# Shaping a minibinder against shikimate dehydrogenase

Our target is shikimate dehydrogenase, or AroE, from Nitrososphaerota, an enzyme of the pathway that leads to the aromatic amino acids.

Here is its sequence, which may cover just one domain: MTSTYAVIGDPIDHSLSPNIHNAAFRSLNLDCTYIGYRIPKGELSAGIEALKTIKIAGFNVTIPHKIEMIKYLDVLDENCNLIGAVNTVSNDNGVLKGYNTDMIGFLDPIKKEI

And here is the starting design, a helical minibinder of 77 residues: SEKEEVKELIEEIKDFFDLVVILAKSSSKLKEILLVFYAWLAEIDESQFSEESKSILKESINKRIDELKEMIEKLEQ

Structure prediction before any mutation:
């Protein structure tokens, strides 16, 4: 099964990340793809439906969508609730969970749950 | 500028790392991610970045490699 990841925002066209990530995936023969997906302000709802349609595994969120994204999420991680902004979204069979990974010590709770 | 490219790439490395760690559900998946970060070290070595920029980028990538190794070790204990 192909795993697709994305970074969304506006602008997004200048991101170097997809080229480097995809080169690594190809060199390892991993069936994974990383895409940059430009979503203008005001078009977030349609952009999220497109991501769900392609069954995105998860995505990073950049300007201008970090705050507005919250209203489209099913579950918010504790840090995301505290900050009121999202930079990472997981998709577990259509259930979208938001995270904010900019806080010091974010990974310590995740390490316990793994 | 190259300096700005390096700063952006460091941020993208961190953001991707956080995403895939959140998505990982097993040590097997974390090991796949570890291999991706090793492949990035090779890509950086073959890039046209200056030696100073390569050093900075590899330091950021090696930090994530060390974190992945720690997570894998704890999960398999």
């Amino acid at each position: 099964m192909t795993s697709t990841y994305a970074v969304i925002g506006d602008p997004i066209d200048h991101s170097l990340s997809p080229n480097i990530h995809n080169a690594a995936f190809r060199s390892l023969n991993l069936d994974c793809t990383y895409i940059g997906y430009r979503i203008p302000k005001g078009e977030l709802s349609a952009g999220i439906e497109a991501l769900k349609t392609i069954k995105i595994a998860g995505f990073n969120v950049t300007i201008p969508h970090k705050i507005e994204m919250i209203k489209y999420l099913d579950v918010l991680d504790e840090n995301c609730n505290l900050i009121g902004a999202v930079n990472t979204v997981s998709n577990d069979n259509g259930v979208l969970k938001g995270y904010n990974t900019d806080m010091i010590g974010f990974l310590d709770p995740i390490k316990k749950e793994i | 500028s190259e300096k700005e490219e390096v700063k952006e790439l460091i941020e993208e490395i961190k953001d991707f790392f956080d995403l895939v760690v959140i998505l990982a559900k097993s040590s097997s998946k974390l090991k796949e991610i570890l291999l991706v970060f090793y492949a990035w070290l090779a890509e950086i070595d073959e890039s046209q970045f200056s030696e100073e920029s390569k050093s900075i980028l590899k330091e950021s990538i090696n930090k994530r490699i060390d974190e992945l190794k720690e997570m894998i070790e704890k999960l398999e204990q």

Let's look at the site. On one side, a target helix presents L16, I20, H21, A24, F25 and L28. Beside it lie strands carrying Y5, G58, F59, N60, T88, S90 and Y99, then a loop with T101 and D102. The binder lays its first two helices across this surface.

All the structures and outcomes we'll see are computed, and none is measured. Each trial modifies the best design so far, which I'll call the reference, and is compared with it.

## Along the target helix

We begin with L to V at position 35, in the binder's second helix, where the leucine rests against target L28. The variant comes out behind in the prediction, so leucine stays. Valine still reaches L28, but it is shorter and less comfortable in a helix, and either property could explain the loss.

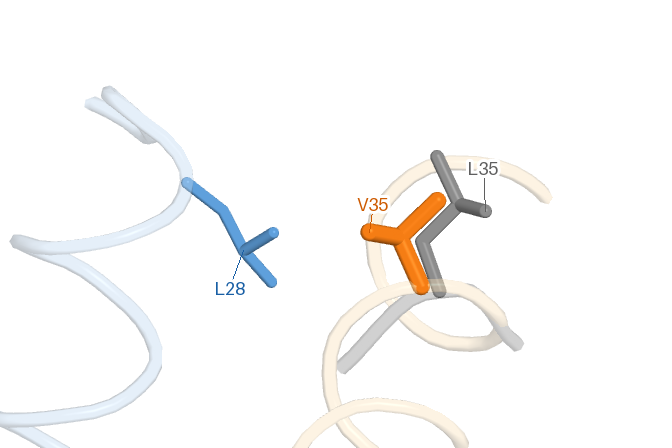
The L to V replacement at binder position 35 sits beside target L28, with the old side chain in gray, the new one in orange and target residues in blue. Dashes in these pictures mark polar contacts in a single prediction; a bond that most other predictions lack is treated as absent in the text.

Trial 2 makes two replacements: A to D at position 42, in the second helix, and S to M at position 47, in the loop after it. Neither old residue has a lasting contact with the target. The result is a predicted gain, and both enter the reference. The methionine lies against target I20, while the aspartate finds no partner. Nearby, binder E43 settles onto target A23 and A24 and hydrogen-bonds to the A24 backbone. Covering more hydrophobic surface plausibly helps, though we can't divide the credit between the replacements.

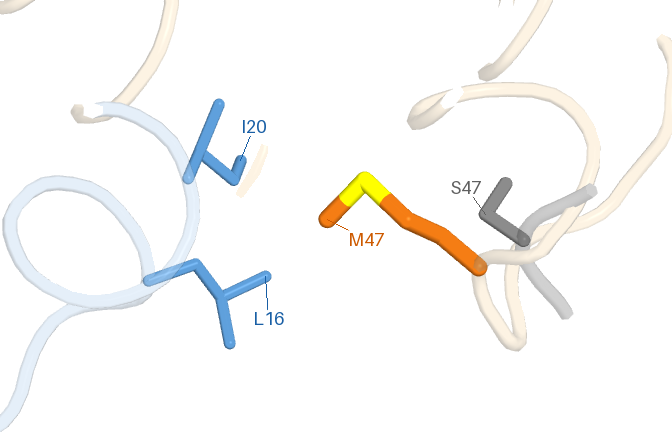
The S to M replacement at binder position 47 is shown with target L16 and I20.

Trial 3 changes that same glutamate, with its contacts to target A23 and A24: E to I at position 43. This is predicted to be beneficial, and we carry it forward. Isoleucine touches both alanines and gives up the hydrogen bond. Alanine side chains offer only methyl groups, so a nonpolar neighbor probably suits them better than a charge that must shed water to approach.

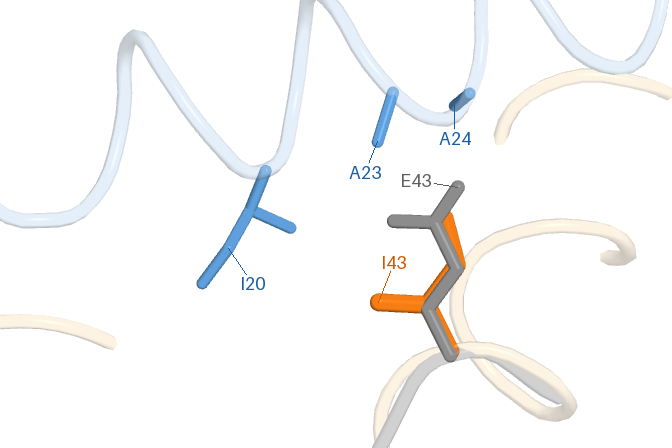
Target I20, A23 and A24 accompany the E to I replacement at binder position 43.

For trial 4 we cross to the binder's first helix, with L to T at position 9, where leucine touches target I20. The change is predicted to be neutral, and the reference stands. Threonine only grazes target L16 and I20, while binder K14 picks up a hydrogen bond to the backbone of target T101. Either the leucine contributes little, or that bond compensates.

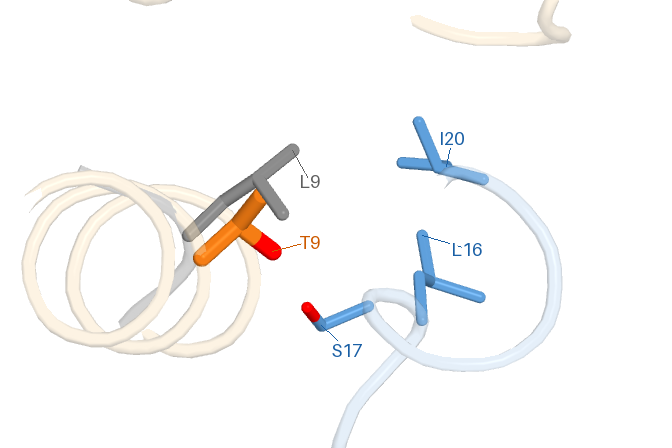
The L to T replacement at binder position 9 appears with target L16, S17 and I20.

## The strands and the margins of the site

Trial 5 is L to F at position 19. This first-helix leucine nestles among target Y5, G58, F59, N60 and T88. The predicted loss is large, and leucine is retained. No reliable placement of the binder emerges, so I have no new contacts to describe. My inference is that the larger, rigid ring doesn't fit the space that leucine fills.

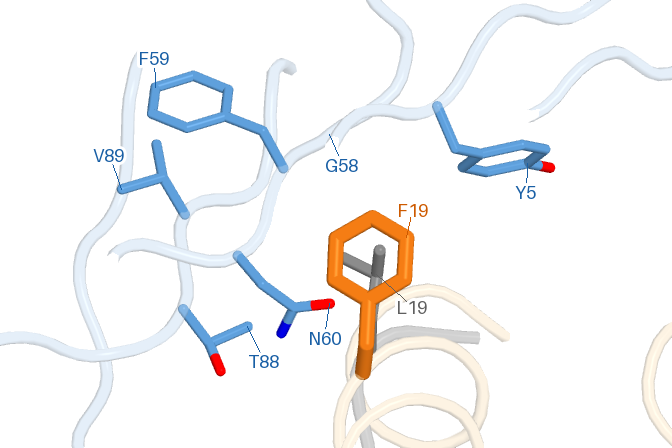
Target Y5, G58, F59, N60, T88 and V89 are drawn around the L to F replacement at binder position 19.

In trial 6 we have E to D at position 32, in the second helix, where glutamate leans on target L30. The prediction comes out about level, so the replacement is left behind. The shorter aspartate loses that contact. Elsewhere, binder K14 bonds to the backbone of target T101, and binder F17 and I22 meet target L107 and F106, respectively. The L30 contact seems minor or easily offset.

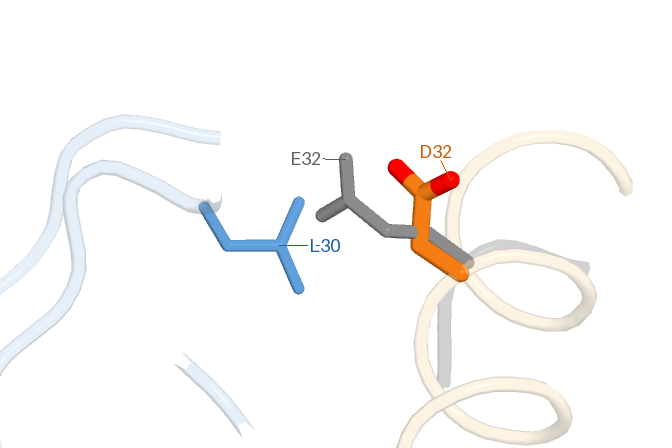
The E to D replacement at binder position 32 is shown with target L30.

Trial 7 combines L to A at position 9 with K to M at position 14, both in the first helix. In the reference, the leucine touches target I20 and the lysine just brushes target T101. Together they are predicted to be deleterious, and neither is kept. Alanine scarcely reaches target L16, methionine holds on to nothing, and binder M47 comes away from target I20. Uncovering I20 may be the cost, but so may removing a positive charge near target D102.

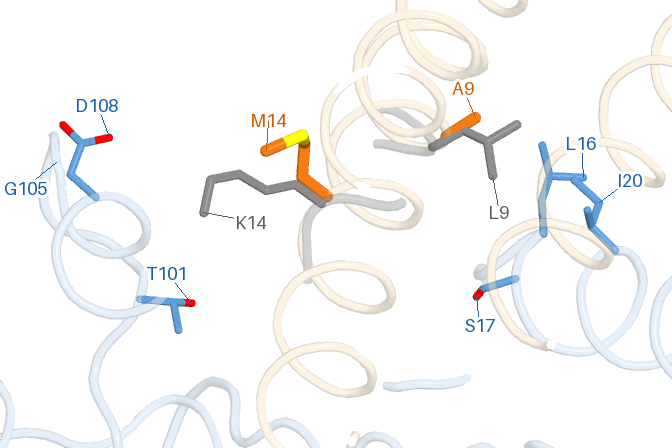
The binder replacements L to A at position 9 and K to M at position 14 appear with target L16, S17, I20, T101, G105 and D108.

Trial 8 pairs L to K at position 19 with M to F at position 47. Recall that the leucine sits on the target strands, from Y5 across to T88, and the loop methionine on target I20. This design falls far behind in the prediction and is dropped. The binder takes up a different orientation, with the lysine making no persistent contact and the phenylalanine against target L16 and N19. Burying a charge is expensive, which makes the lysine a natural suspect, although it isn't tested alone.

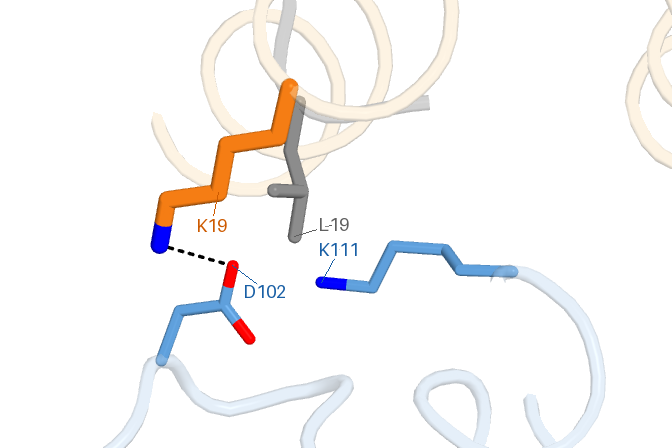
The L to K replacement at binder position 19 is shown with target D102 and K111, with the old binder superimposed on the new pose.

Trial 9 is I to R at position 10, a first-helix residue with no regular partner on the target. We get essentially no predicted change, and the reference keeps isoleucine. Arginine doesn't engage the target either, which probably explains why so different a side chain is tolerated.

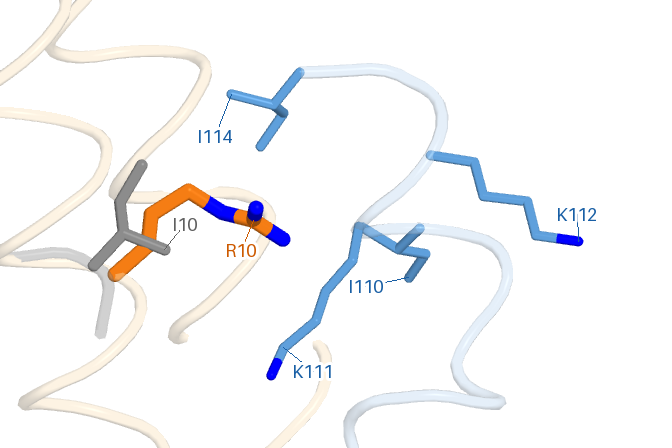
The I to R replacement at binder position 10 is drawn with target I110, K111, K112 and I114.

One helical turn away, trial 10 makes K to L at position 7, where the lysine also lacks a stable target contact. This is predicted to be neutral and isn't adopted. Leucine finds no partner, and a hydrophobic side chain presumably earns little unless it has some surface to cover.

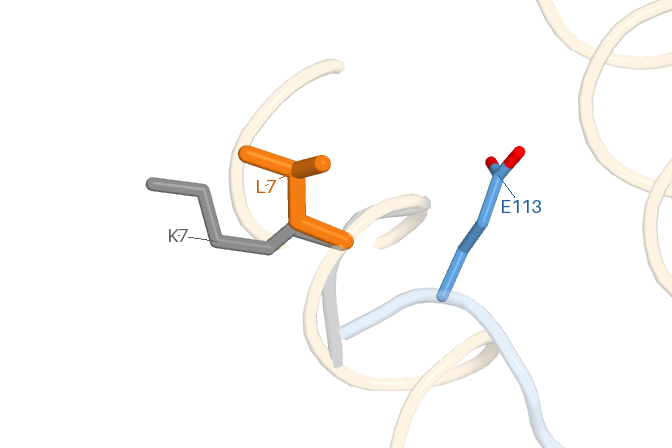
The K to L replacement at binder position 7 appears with target E113.

## Around target Y5 and T101

Trial 11 makes D to E at position 18 and L to F at position 23, both in the first helix. The aspartate touches and hydrogen-bonds to target T101, and the leucine lies against target Y5, A57 and S90. The pair brings a large predicted loss and is discarded.

Yet both new residues keep the old contacts, and the phenylalanine adds target G58. Binder W40 even gains a hydrogen bond to the backbone of target I20, though binder E32 leaves target L30. The contacts don't explain so large a loss. Crowding by the ring and the extra flexibility of glutamate are both possibilities.

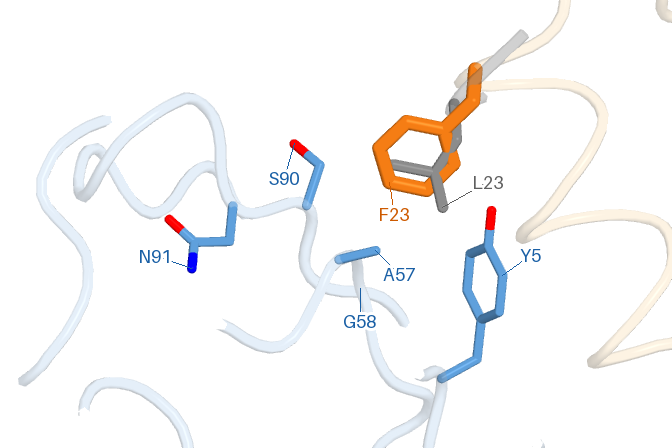
Target Y5, A57, G58, S90 and N91 frame the L to F replacement at binder position 23.

Trial 12 brings I to F at position 33, in the second helix, and M to I at position 71, in the third. Neither old residue is in steady touch with the target. The design comes out ahead in the prediction and becomes our reference.

The phenylalanine reaches target Y5, while the new isoleucine stays out of contact. Binder K14 bonds to the backbone of target T101, and binder I43 extends to target I20. Meanwhile, binder L19, V20 and A39 lose target N60, Y5 and L28, respectively. The aromatic contact may contribute, but so may a general resettling of the helices, and we can't credit either replacement alone.

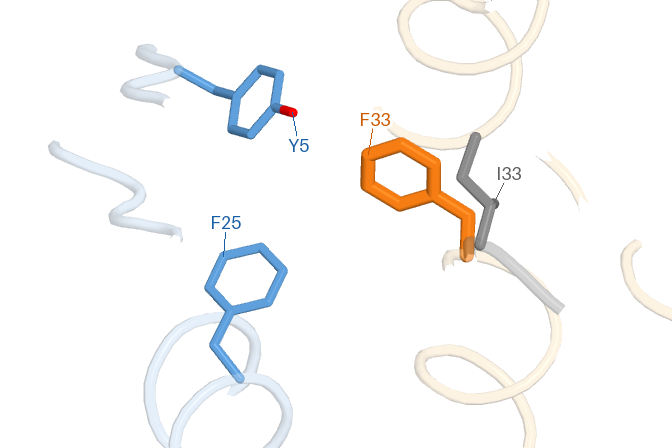
The I to F replacement at binder position 33 is shown with target Y5 and F25.

In trial 13, K to R at position 14 comes with E to Y at position 70. The lysine has that hydrogen bond to target T101, and the glutamate, in the third helix, has no lasting target contact. The prediction shows no clear difference, so neither goes forward. Arginine forms a salt bridge with target D102 instead, tyrosine remains unengaged, and binder F49 meets target L16. It looks like an even trade of one polar interaction for another.

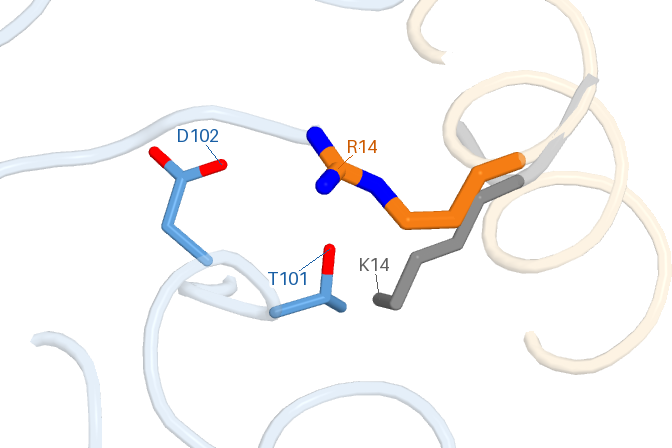
Target T101 and D102 are drawn beside the K to R replacement at binder position 14.

Trial 14 is L to K at position 23, the leucine that touches target Y5, A57 and S90. The replacement is predicted to be neutral, and leucine stays. Lysine loses Y5 but still lies along A57 and S90, hydrogen-bonds to the target backbone at A57 and N91, and forms a salt bridge with target D92. Binder D15 also settles against target N60. The lysine's flexible carbon chain probably stands in for leucine, while its new bonds roughly repay the cost of shedding water.

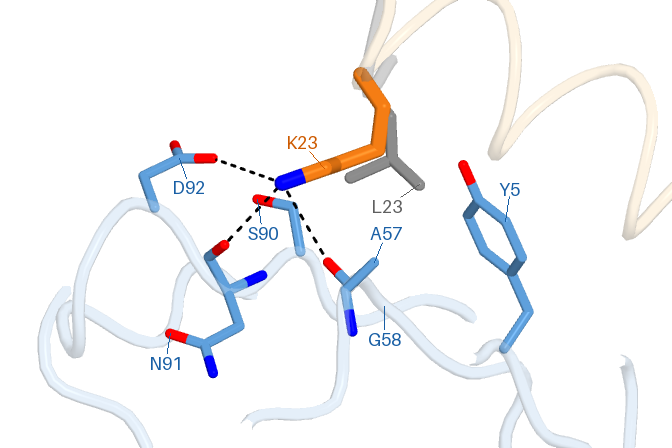
The L to K replacement at binder position 23 appears among target Y5, A57, G58, S90, N91 and D92.

Next door, trial 15 makes I to W at position 22, where isoleucine rests on target T88 and Y99. This is predicted to be strongly deleterious, and we keep the reference. Tryptophan holds Y99 but exchanges T88 for target T101. On the second helix, binder I43 loses target I20 and binder A39 regains target L28. Those distant changes suggest that the bulky ring disturbs how the whole binder sits.

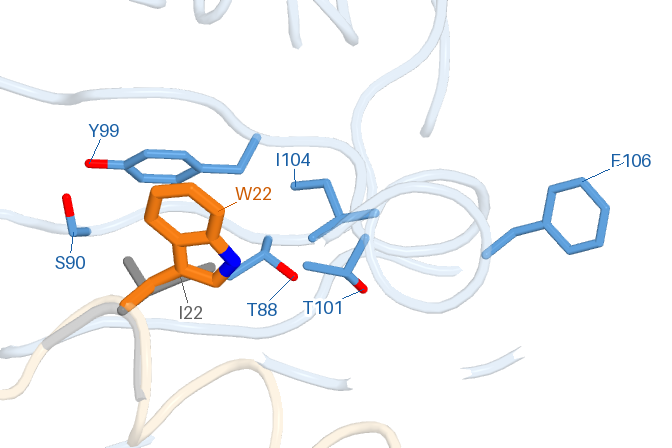
The I to W replacement at binder position 22 is shown with target T88, S90, Y99, T101, I104 and F106.

## The face of the binder's second helix

Trial 16 is W to L at position 40, where tryptophan lies against target I20 and H21. We see a predicted gain, and leucine joins the reference. It keeps both partners and adds target A24. Binder I13 now reaches target I20 and binder A39 reaches target L28, while target S17 loses its contact with binder L9 and its hydrogen bond with binder E12. A smaller side chain probably lets the binder fit more snugly around the target helix.

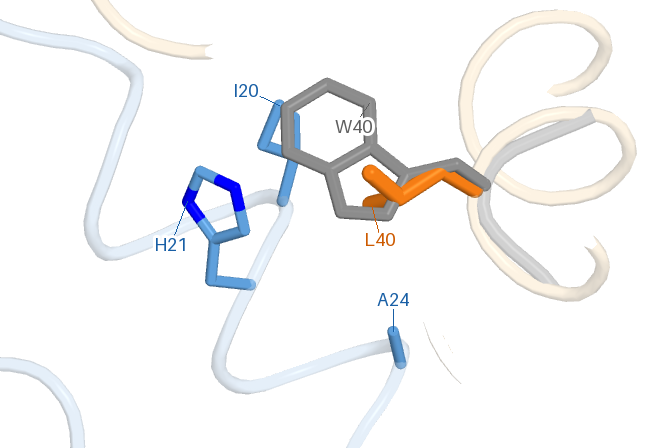
Target I20, H21 and A24 accompany the W to L replacement at binder position 40.

Trial 17 makes F to L at position 33, where the ring touches target Y5. The two designs finish about even in the prediction, so phenylalanine remains. Leucine doesn't hold on to Y5, and binder F16 loses it too, but binder V20 moves in. Apparently an aromatic residue at position 33 isn't essential, which is another reason for caution about trial 12.

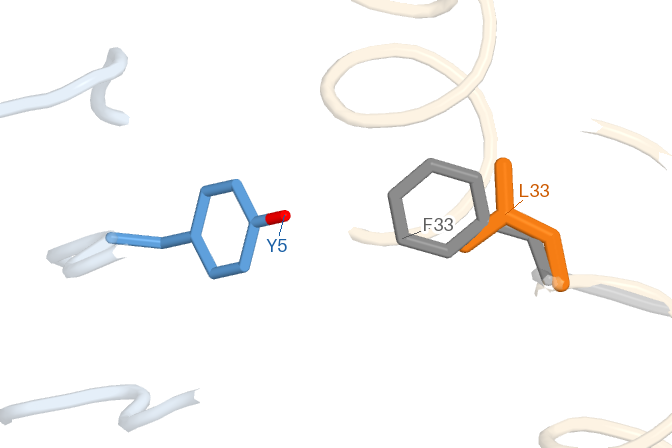
The F to L replacement at binder position 33 is drawn with target Y5.

Trial 18 combines L to E at position 40 with E to K at position 70. The leucine touches target I20, H21 and A24, while the third-helix glutamate has no target partner. The pair is predicted to be neutral, and neither is adopted.

The new glutamate loses A24 but keeps I20 and H21, hydrogen-bonding to the histidine, and the lysine stays out of contact. Binder L9 and E12 recover their interactions with target S17, and binder L23 adds target G58, while binder I13 and F16 lose target I20 and Y5, respectively. Size may matter more than hydrophobicity at position 40, although the second replacement could mask an effect.

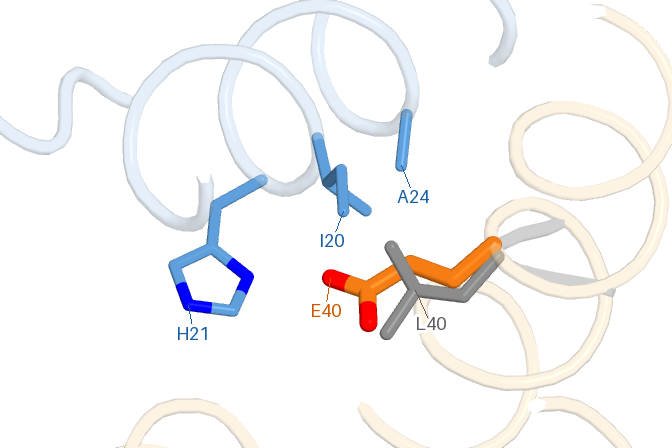
The L to E replacement at binder position 40 appears with target I20, H21 and A24.

## The interface as a whole

The best design is the one from trial 16, far ahead of the start in the prediction. It carries I to F at position 33, W to L at position 40, A to D at position 42, E to I at position 43, S to M at position 47 and M to I at position 71.

Here is its sequence: SEKEEVKELIEEIKDFFDLVVILAKSSSKLKEFLLVFYALLDIIDEMQFSEESKSILKESINKRIDELKEIIEKLEQ

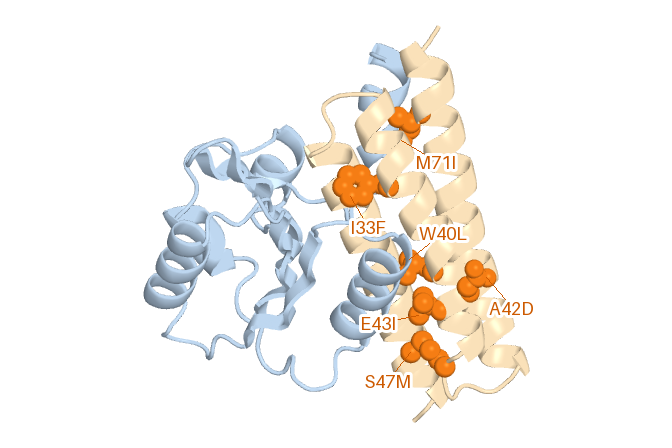
The final complex shows the target in pale blue and the binder in pale orange, with side chains that differ from the start as orange spheres.

So what does this target want? The final interface is modelled with confidence, and on the target strands the predictions favor medium-sized aliphatic side chains: binder L19, I22 and L23, with lysine tolerated at position 23. Binder F16 lies among the target's aromatic residues, and binder E12, K14, D15 and D18 supply hydrogen bonds, though none of these is tested alone.

Along the target helix, the predictions favor close, mostly nonpolar coverage of I20, A23, A24 and L28. On the binder, that means leucine over valine at position 35, something smaller than tryptophan at 40, isoleucine over glutamate at 43, and possibly methionine at 47. Positions 7, 10 and 32 look tolerant of the replacements tried.

Above all, the predictions argue against bulky rings at binder positions 19 and 22. Judging from paired replacements, they also suggest avoiding a charge at 19 and a ring at 23. They favor keeping those side chains compact over the strands and refining the fit along the target helix.